# Reshaping an antibody Fv against a FlgD/Vpr Ig-like domain-containing protein

The target, a FlgD/Vpr Ig-like domain-containing protein from a Gemmatimonadota bacterium: MHANAPNPFNAETIISFDLPDAGEARLAVFNLAGQQVAQLIDRPLDAGHHTYRWNARTDDGRPLATGVYLYRLEALGMIRSGKRLLLR

The starting Fv, numbered sequentially along each chain: VH: QVQLLESGGKLVKPGGSLRLSCAASGFTFDEYGMIWIRQAPGKGLEWISYINADGSQTIYADSLMGRFTISRDNAKNSLYLQMNSLRTEDTAVYYCAREDDSGLRFFLYPEDDMHWGQGTLVTVSS VL: DIVMTQSPLSLPVTPGEPASISCRSSQSLVDSIGDNYLEWYLQKPGQSPQLLIYLASNRASGVPDRFSGSGSGTDFTLKISRVEAEDAGVYYCMQTWEDLGTFGGGTKVEIK

Folding the sequences together gives this model.
Amino acid sequence: MHANAPNPFNAETIISFDLPDAGEARLAVFNLAGQQVAQLIDRPLDAGHHTYRWNARTDDGRPLATGVYLYRLEALGMIRSGKRLLLR
Amino acid sequence: QVQLLESGGKLVKPGGSLRLSCAASGFTFDEYGMIWIRQAPGKGLEWISYINADGSQTIYADSLMGRFTISRDNAKNSLYLQMNSLRTEDTAVYYCAREDDSGLRFFLYPEDDMHWGQGTLVTVSS
Amino acid sequence: DIVMTQSPLSLPVTPGEPASISCRSSQSLVDSIGDNYLEWYLQKPGQSPQLLIYLASNRASGVPDRFSGSGSGTDFTLKISRVEAEDAGVYYCMQTWEDLGTFGGGTKVEIK
Repeated sequence: MHANAPNPFNAETIISFDLPDAGEARLAVFNLAGQQVAQLIDRPLDAGHHTYRWNARTDDGRPLATGVYLYRLEALGMIRSGKRLLLR
Repeated sequence: QVQLLESGGKLVKPGGSLRLSCAASGFTFDEYGMIWIRQAPGKGLEWISYINADGSQTIYADSLMGRFTISRDNAKNSLYLQMNSLRTEDTAVYYCAREDDSGLRFFLYPEDDMHWGQGTLVTVSS
Repeated sequence: DIVMTQSPLSLPVTPGEPASISCRSSQSLVDSIGDNYLEWYLQKPGQSPQLLIYLASNRASGVPDRFSGSGSGTDFTLKISRVEAEDAGVYYCMQTWEDLGTFGGGTKVEIK
């Protein structure tokens, strides 16, 4: 049977994405209650490949617990969303 | 440019075996998971099997009952489906597709998340 | 597995008329921030499926605005405001809640 859980990631991970054009980008992480726990990107970015090293901590530096988290990227009028399992 | 080219589909008698191939180009093959999907004539799409980027994990639809084996050769940029004990209900067009399983990676345009091949027809008939 | 149920199975349409296709999932596809993990595909004869709608309501690049998706949770709808001859084919919904999605049974749209 195929996997029904989101792919896991370690407490430190690299987030990457490609922007075909320059523009404003917002990347945020939410818990399952819908509360924003981190805002990783909220600024203009150039076109191209972007990477961001994330230490799986809240904006005030607290480590996130093991669990499923939601991510949302908004850029160039597009929205991308997904789920990932954090393993501590 | 991402390209996926399936081959190996042909007419096979029930009980027979067949190996399908999918040649990949235009991307770093060993960074992506790969999928087989089939479509019987006049029917809908059915997930068959998944293999992750390094080949360490495979998943099969329950309907296959262990008759099919997915594999990959990353040195040859190739994906395979070994089909055994073929039945008439296995008659379908078989597609390979690329899926992202390399962590938190986004393609801004969602049509880039999944690329499909053209399909190869397998006919199982007496 | 999440079961996706489409209706109708076949939909004959006169060119220029609207069409509506329904999709129901066996589990909710909406997350806590309101995103619905549901996609719509069109498969034209002899072709592989092409993405039309992602996250239930957003049109993919190059998709005409006569296509619209709506719905939340378990009930979703694809509408074509004025069907054209090139819209003929089989429409599928697919859940993306799980890493390996499952397709609905398809709705064949035929131009009369």

Every structure here is a model, and every effect on binding is computed from those models, not measured.

## Step 1: Light Leu55→Val

Light Leu55→Val, in CDR-L2, gives a predicted loss of binding. The leucine rests against target Ile79 and Ser81, while the valine variant has no reliable placement. Valine is shorter and branches nearer the backbone, so it may not reach that strand. The starting design remains the parent.

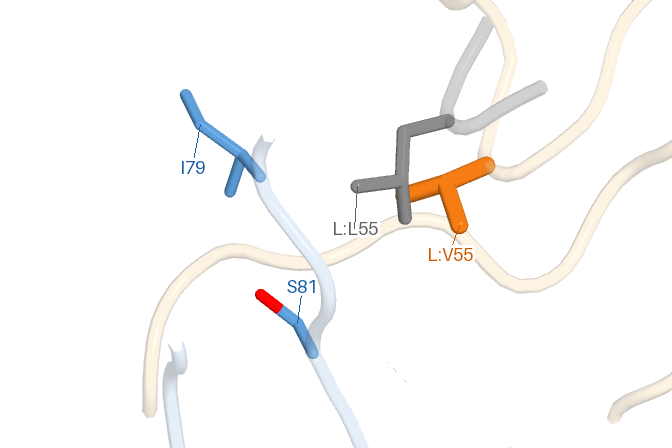
Light Leu55→Val overlaid on the parent's pose near target Ile79 and Ser81, with the old side chain gray, the new one orange and target residues blue. In every panel, a dashed line is a polar contact in that particular model; the text goes by what most predictions agree on, which may be fewer bonds.

## Step 2: Heavy Gly33→Asp

Predicted binding is essentially unchanged by heavy Gly33→Asp in CDR-H1. The glycine has no consistent contact, and the aspartate only grazes target Asn7. Elsewhere, heavy Leu104 picks up target Phe9. These additions apparently count for little, and the parent stays.

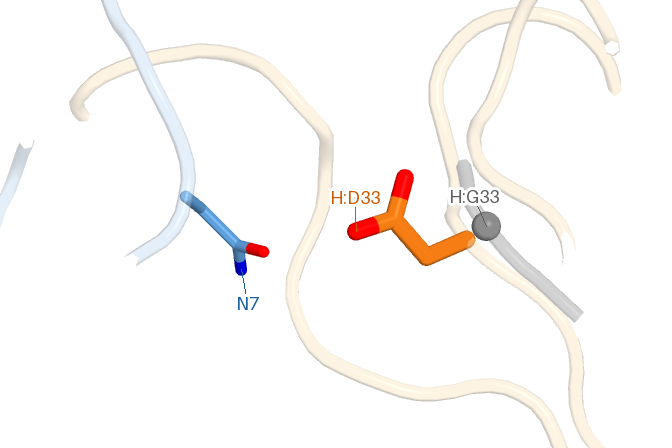
Heavy Gly33→Asp beside target Asn7, with the parent overlaid on the new pose.

## Step 3: Light Trp97→Tyr

Light Trp97→Tyr, in CDR-L3, is predicted to diminish binding sharply. The tryptophan forms a backbone hydrogen bond with target Lys83, whereas the variant's pose is uncertain. That contact doesn't explain the loss, though the larger ring may help shape the loop. Tryptophan stays.

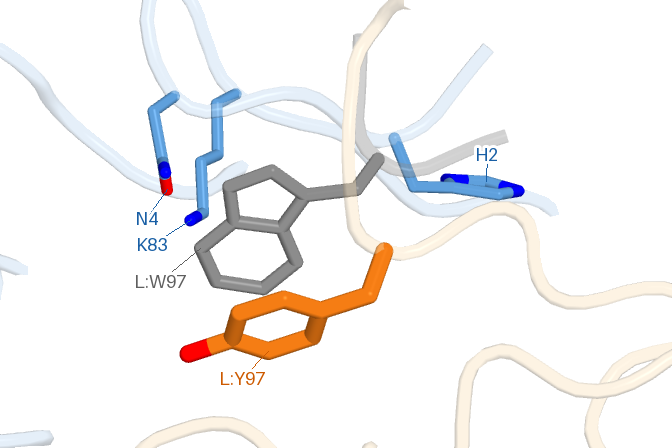
Light Trp97→Tyr with target His2, Asn4 and Lys83.

## Step 4: Heavy Asp113→Glu and light Ile33→Asn

Together, heavy Asp113→Glu and light Ile33→Asn bring a large predicted loss. In the parent, heavy Asp113 of CDR-H3 forms a salt bridge with target Arg80, and light Ile33 of CDR-L1 nestles among target Phe30, Gly34, Leu70 and Arg72.

The variant cannot be placed with confidence. Glutamate keeps the charge but lengthens its reach, while asparagine puts a polar amide on a largely greasy patch. Either could be responsible, and both are dropped.

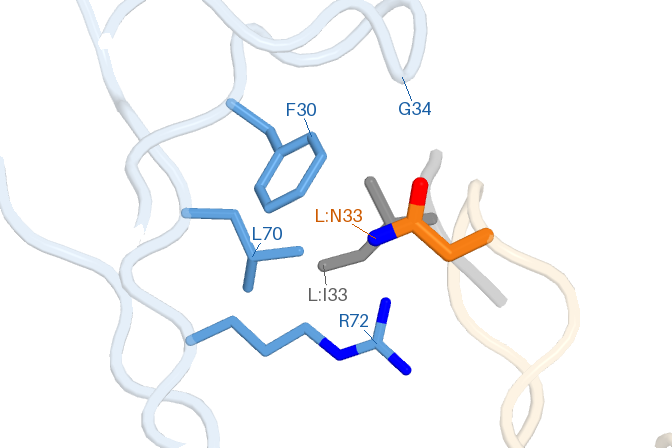
Light Ile33→Asn among target Phe30, Gly34, Leu70 and Arg72.

## Step 5: Heavy Pro110→Asn

A steep predicted loss follows heavy Pro110→Asn in CDR-H3. The proline lies against target Met78 and Arg80, and without it no dependable pose emerges. Proline offers a nonpolar ring and restricts the backbone, so asparagine may cost both contact and loop rigidity. The parent is kept.

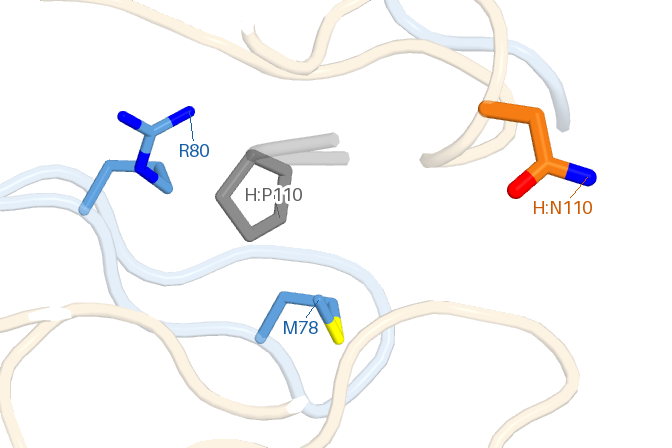
Heavy Pro110→Asn overlaid on the parent's pose near target Met78 and Arg80.

## Step 6: Heavy Arg105→Tyr and heavy Leu108→Tyr

Heavy Arg105→Tyr and Leu108→Tyr, both in CDR-H3, are jointly predicted to diminish binding greatly. Heavy Arg105 only brushes target Ser16, but heavy Leu108 sits among target Pro20, Ala75, Leu76 and Met78.

The variant's position on the target is unresolved. A tyrosine could crowd the leucine's hydrophobic niche, although losing the arginine may matter too. Neither substitution is kept.

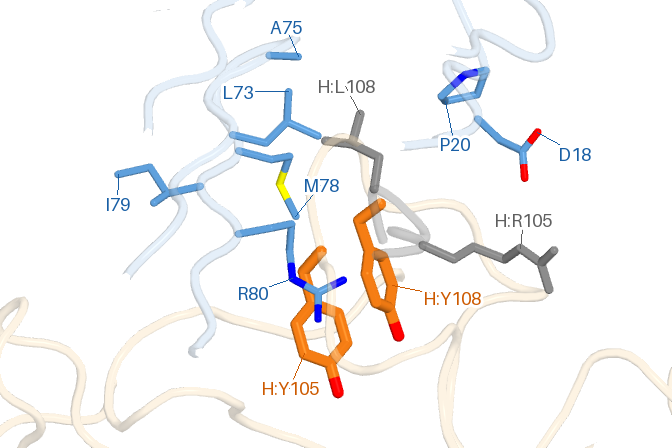
Heavy Arg105→Tyr and Leu108→Tyr overlaid on the parent's pose, with target residues including Asp18, Pro20, Ala75 and Met78.

## Step 7: Heavy Phe107→Ile and heavy Pro110→Asp

Pairing heavy Phe107→Ile with heavy Pro110→Asp produces a major predicted loss. The phenylalanine's backbone hydrogen-bonds to target Arg80, and the proline meets target Met78 and Arg80.

One might expect aspartate to pair with that arginine, but the model offers no trustworthy arrangement. Removing the proline could be enough, as in step 5, though isoleucine's share is unknown. The parent stands.

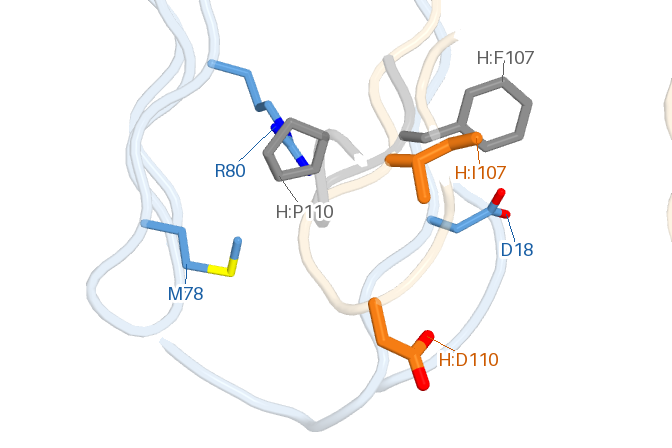
Heavy Phe107→Ile and Pro110→Asp near target Asp18, Met78 and Arg80.

## Step 8: Heavy Leu104→Arg and light Ile33→Val

Heavy Leu104→Arg with light Ile33→Val is predicted to diminish binding severely. Heavy Leu104, in CDR-H3, touches target Ile15, Tyr71 and Arg84 and makes a backbone-to-backbone hydrogen bond with target Ser16. Light Ile33 occupies the patch around target Phe30 and Leu70.

The new contacts are too uncertain to read. Arginine would bring positive charge into a hydrophobic site beside target Arg84, and valine would cover less of its patch. Their effects can't be separated, and both are discarded.

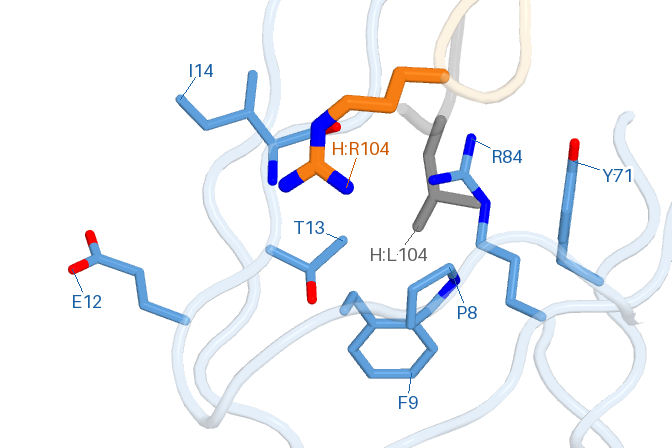
Heavy Leu104→Arg with target residues including Phe9, Thr13, Tyr71 and Arg84.

## Step 9: Light Ser32→Arg

For light Ser32→Arg, in CDR-L1, the predicted loss is large. The serine hydrogen-bonds to the backbone of target Leu32 and Gly34, while the arginine variant finds no convincing fit. A small hydroxyl can tuck close to a loop's backbone, where a long, charged side chain probably cannot. Serine is retained.

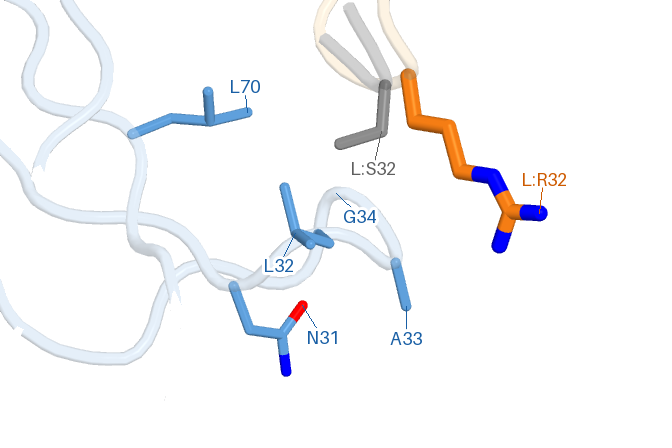
Light Ser32→Arg beside the target loop from Asn31 to Gly34.

## Step 10: Light Ser32→Asp

Light Ser32→Asp is also predicted to diminish binding markedly. Serine's bonds to target Leu32 and Gly34 again give way to an uncertain pose. Aspartate is short, but its carboxylate cannot donate a hydrogen bond. With both charges faring poorly, the site seems to prefer something small and neutral. The parent is unchanged.

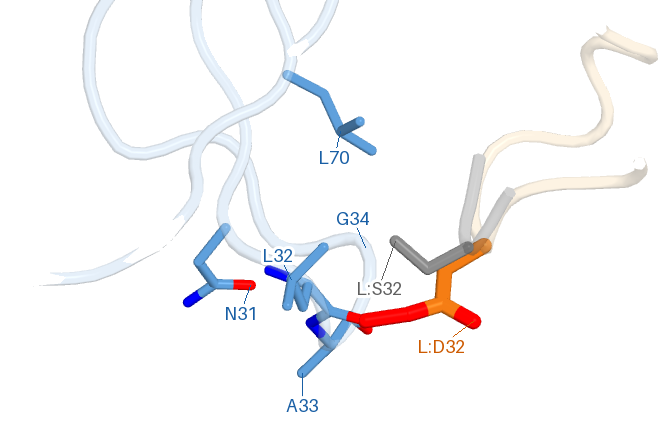
Light Ser32→Asp near target Leu32, Ala33 and Gly34.

## Step 11: Heavy Pro110→Gln

Heavy Pro110→Gln results in a pronounced predicted loss. The proline's fit against target Met78 and Arg80 has no reliable counterpart in the variant. A longer amide does not rescue the position, which suggests that the ring's shape or stiffness matters. Proline stays.

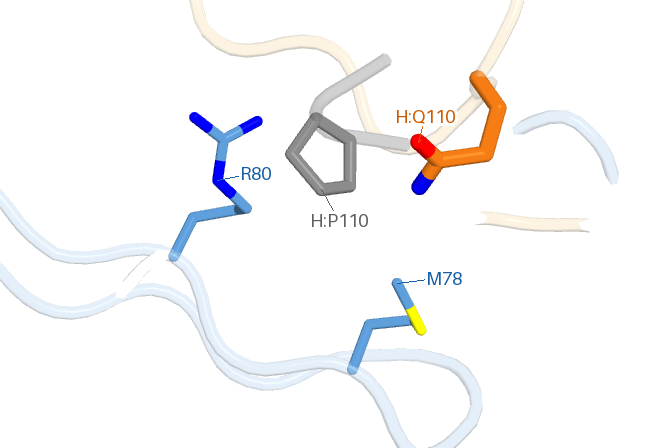
Heavy Pro110→Gln overlaid on the parent's pose beside target Met78 and Arg80.

## Step 12: Light Asp99→Asn

Light Asp99→Asn, in CDR-L3, is predicted to boost binding. The aspartate touches target Pro6 and hydrogen-bonds to the backbone of target Asn7. The asparagine instead forms a backbone hydrogen bond with target Asn4 and a hydrogen bond with Asn7. Elsewhere, light Leu100 gains a backbone bond to target Asn4, and heavy Leu104 reaches target Phe9 and Trp54.

An amide can both donate and accept hydrogen bonds, which plausibly suits this uncharged target loop better than a carboxylate. This variant becomes the parent.

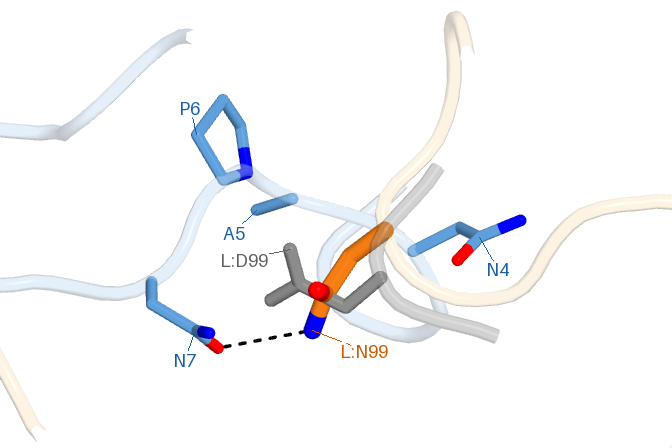
Light Asp99→Asn with target Asn4, Ala5, Pro6 and Asn7.

## Step 13: Heavy Leu104→Phe

A predicted gain comes with heavy Leu104→Phe. In the current parent, leucine contacts target Phe9, Thr13, Ile15, Trp54 and Arg84. Phenylalanine exchanges Thr13 for target Tyr71 and keeps the rest, along with the backbone bond to target Ser16.

The site is lined with aromatic residues, and a broad nonpolar ring likely fills it better. The substitution joins light Asn99 in the new parent.

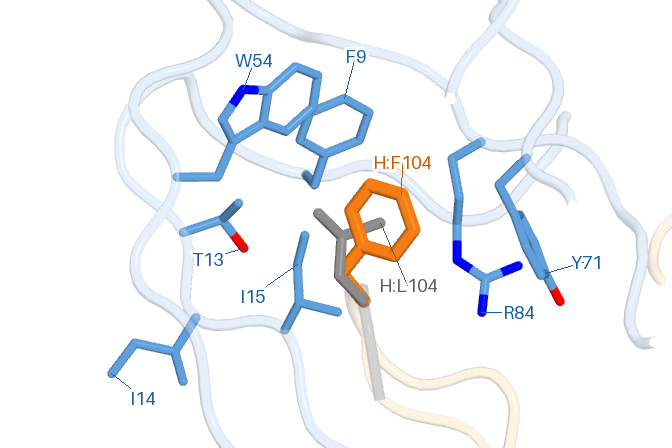
Heavy Leu104→Phe among target residues including Phe9, Ile15, Trp54, Tyr71 and Arg84.

## Step 14: Heavy Gly33→Asp and heavy Ile59→Val

Combined, heavy Gly33→Asp and heavy Ile59→Val are predicted to boost binding. Where glycine had no steady partner, aspartate hydrogen-bonds to target Asn7. In CDR-H2, the isoleucine only skims target Ala3, whereas valine settles against target Asn4.

CDR-H3 contacts shift too. Heavy Asp101 gains a salt bridge with target Arg80, and heavy Phe106 adds a backbone bond to target Asp18 while leaving target Ile15. Heavy Leu108 loses target Pro20 and Leu76.

The aspartate alone made little difference in step 2, but that was a different parent, so neither substitution can claim the credit. Both are carried forward.

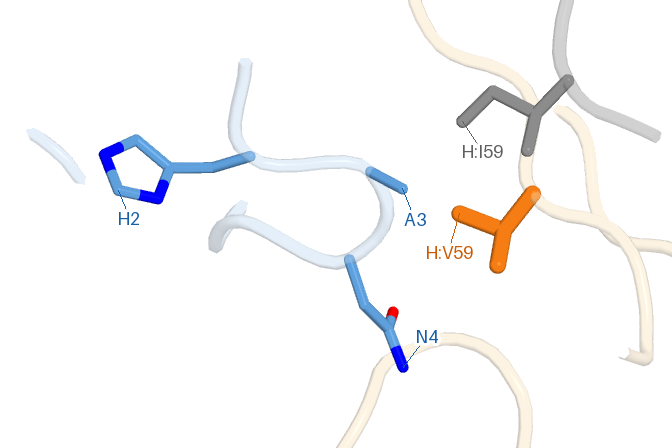
Heavy Ile59→Val near target His2, Ala3 and Asn4.

## Step 15: Light Leu100→Ala

Light Leu100→Ala, in CDR-L3, leaves predicted binding about level. The leucine makes only glancing contact with target Asn4, and the alanine is similarly peripheral at target Ala3. This side chain seems to contribute little, and the parent is retained.

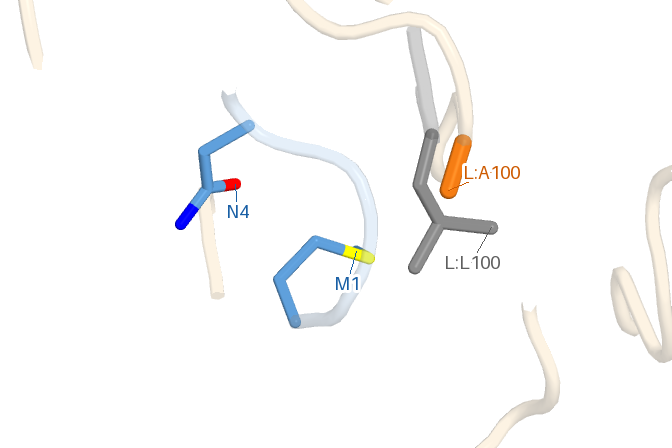
Light Leu100→Ala near target Met1 and Asn4.

## The resulting design

The best design comes from step 14 and carries heavy Gly33→Asp, Ile59→Val and Leu104→Phe, plus light Asp99→Asn. Its interface is confidently modelled, with a large predicted gain over the start.

Its sequence: VH: QVQLLESGGKLVKPGGSLRLSCAASGFTFDEYDMIWIRQAPGKGLEWISYINADGSQTVYADSLMGRFTISRDNAKNSLYLQMNSLRTEDTAVYYCAREDDSGFRFFLYPEDDMHWGQGTLVTVSS VL: DIVMTQSPLSLPVTPGEPASISCRSSQSLVDSIGDNYLEWYLQKPGQSPQLLIYLASNRASGVPDRFSGSGSGTDFTLKISRVEAEDAGVYYCMQTWENLGTFGGGTKVEIK

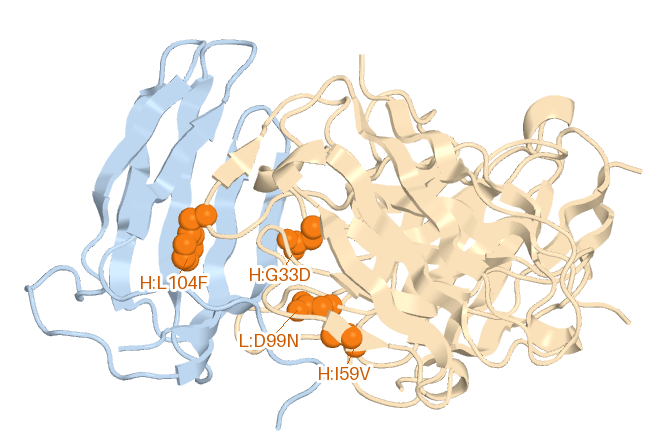
The final complex, with the target pale blue, the binder pale orange and side chains that differ from the start as orange spheres.

## What this target wants

The predictions favor a hydrophobic CDR-H3 that pairs its backbone with target Ser16 and Asp18. Heavy position 104 suits an aromatic ring among target Phe9, Trp54 and Tyr71, while heavy Phe106 and Leu108 cover the nonpolar surface around target Leu73. Acidic side chains at heavy 101 and light 35 meet target Arg80 and Arg72.

On the light chain, the models favor a small hydroxyl at 32, leucine at 55 and tryptophan at 97. Light Ile33, changed only in pairs, supplies a hydrophobic contact with target Phe30 and Leu70. The target loop from Asn4 to Asn7 suits hydrogen-bonding partners, notably a neutral amide at light 99, with heavy Asp33 and Tyr50 also engaging Asn7.

The predictions argue against charge at light 32, valine at light 55 and tyrosine at light 97. They also disfavor polar replacements for heavy Pro110, which may support the loop's shape even though it is not among the final contacts.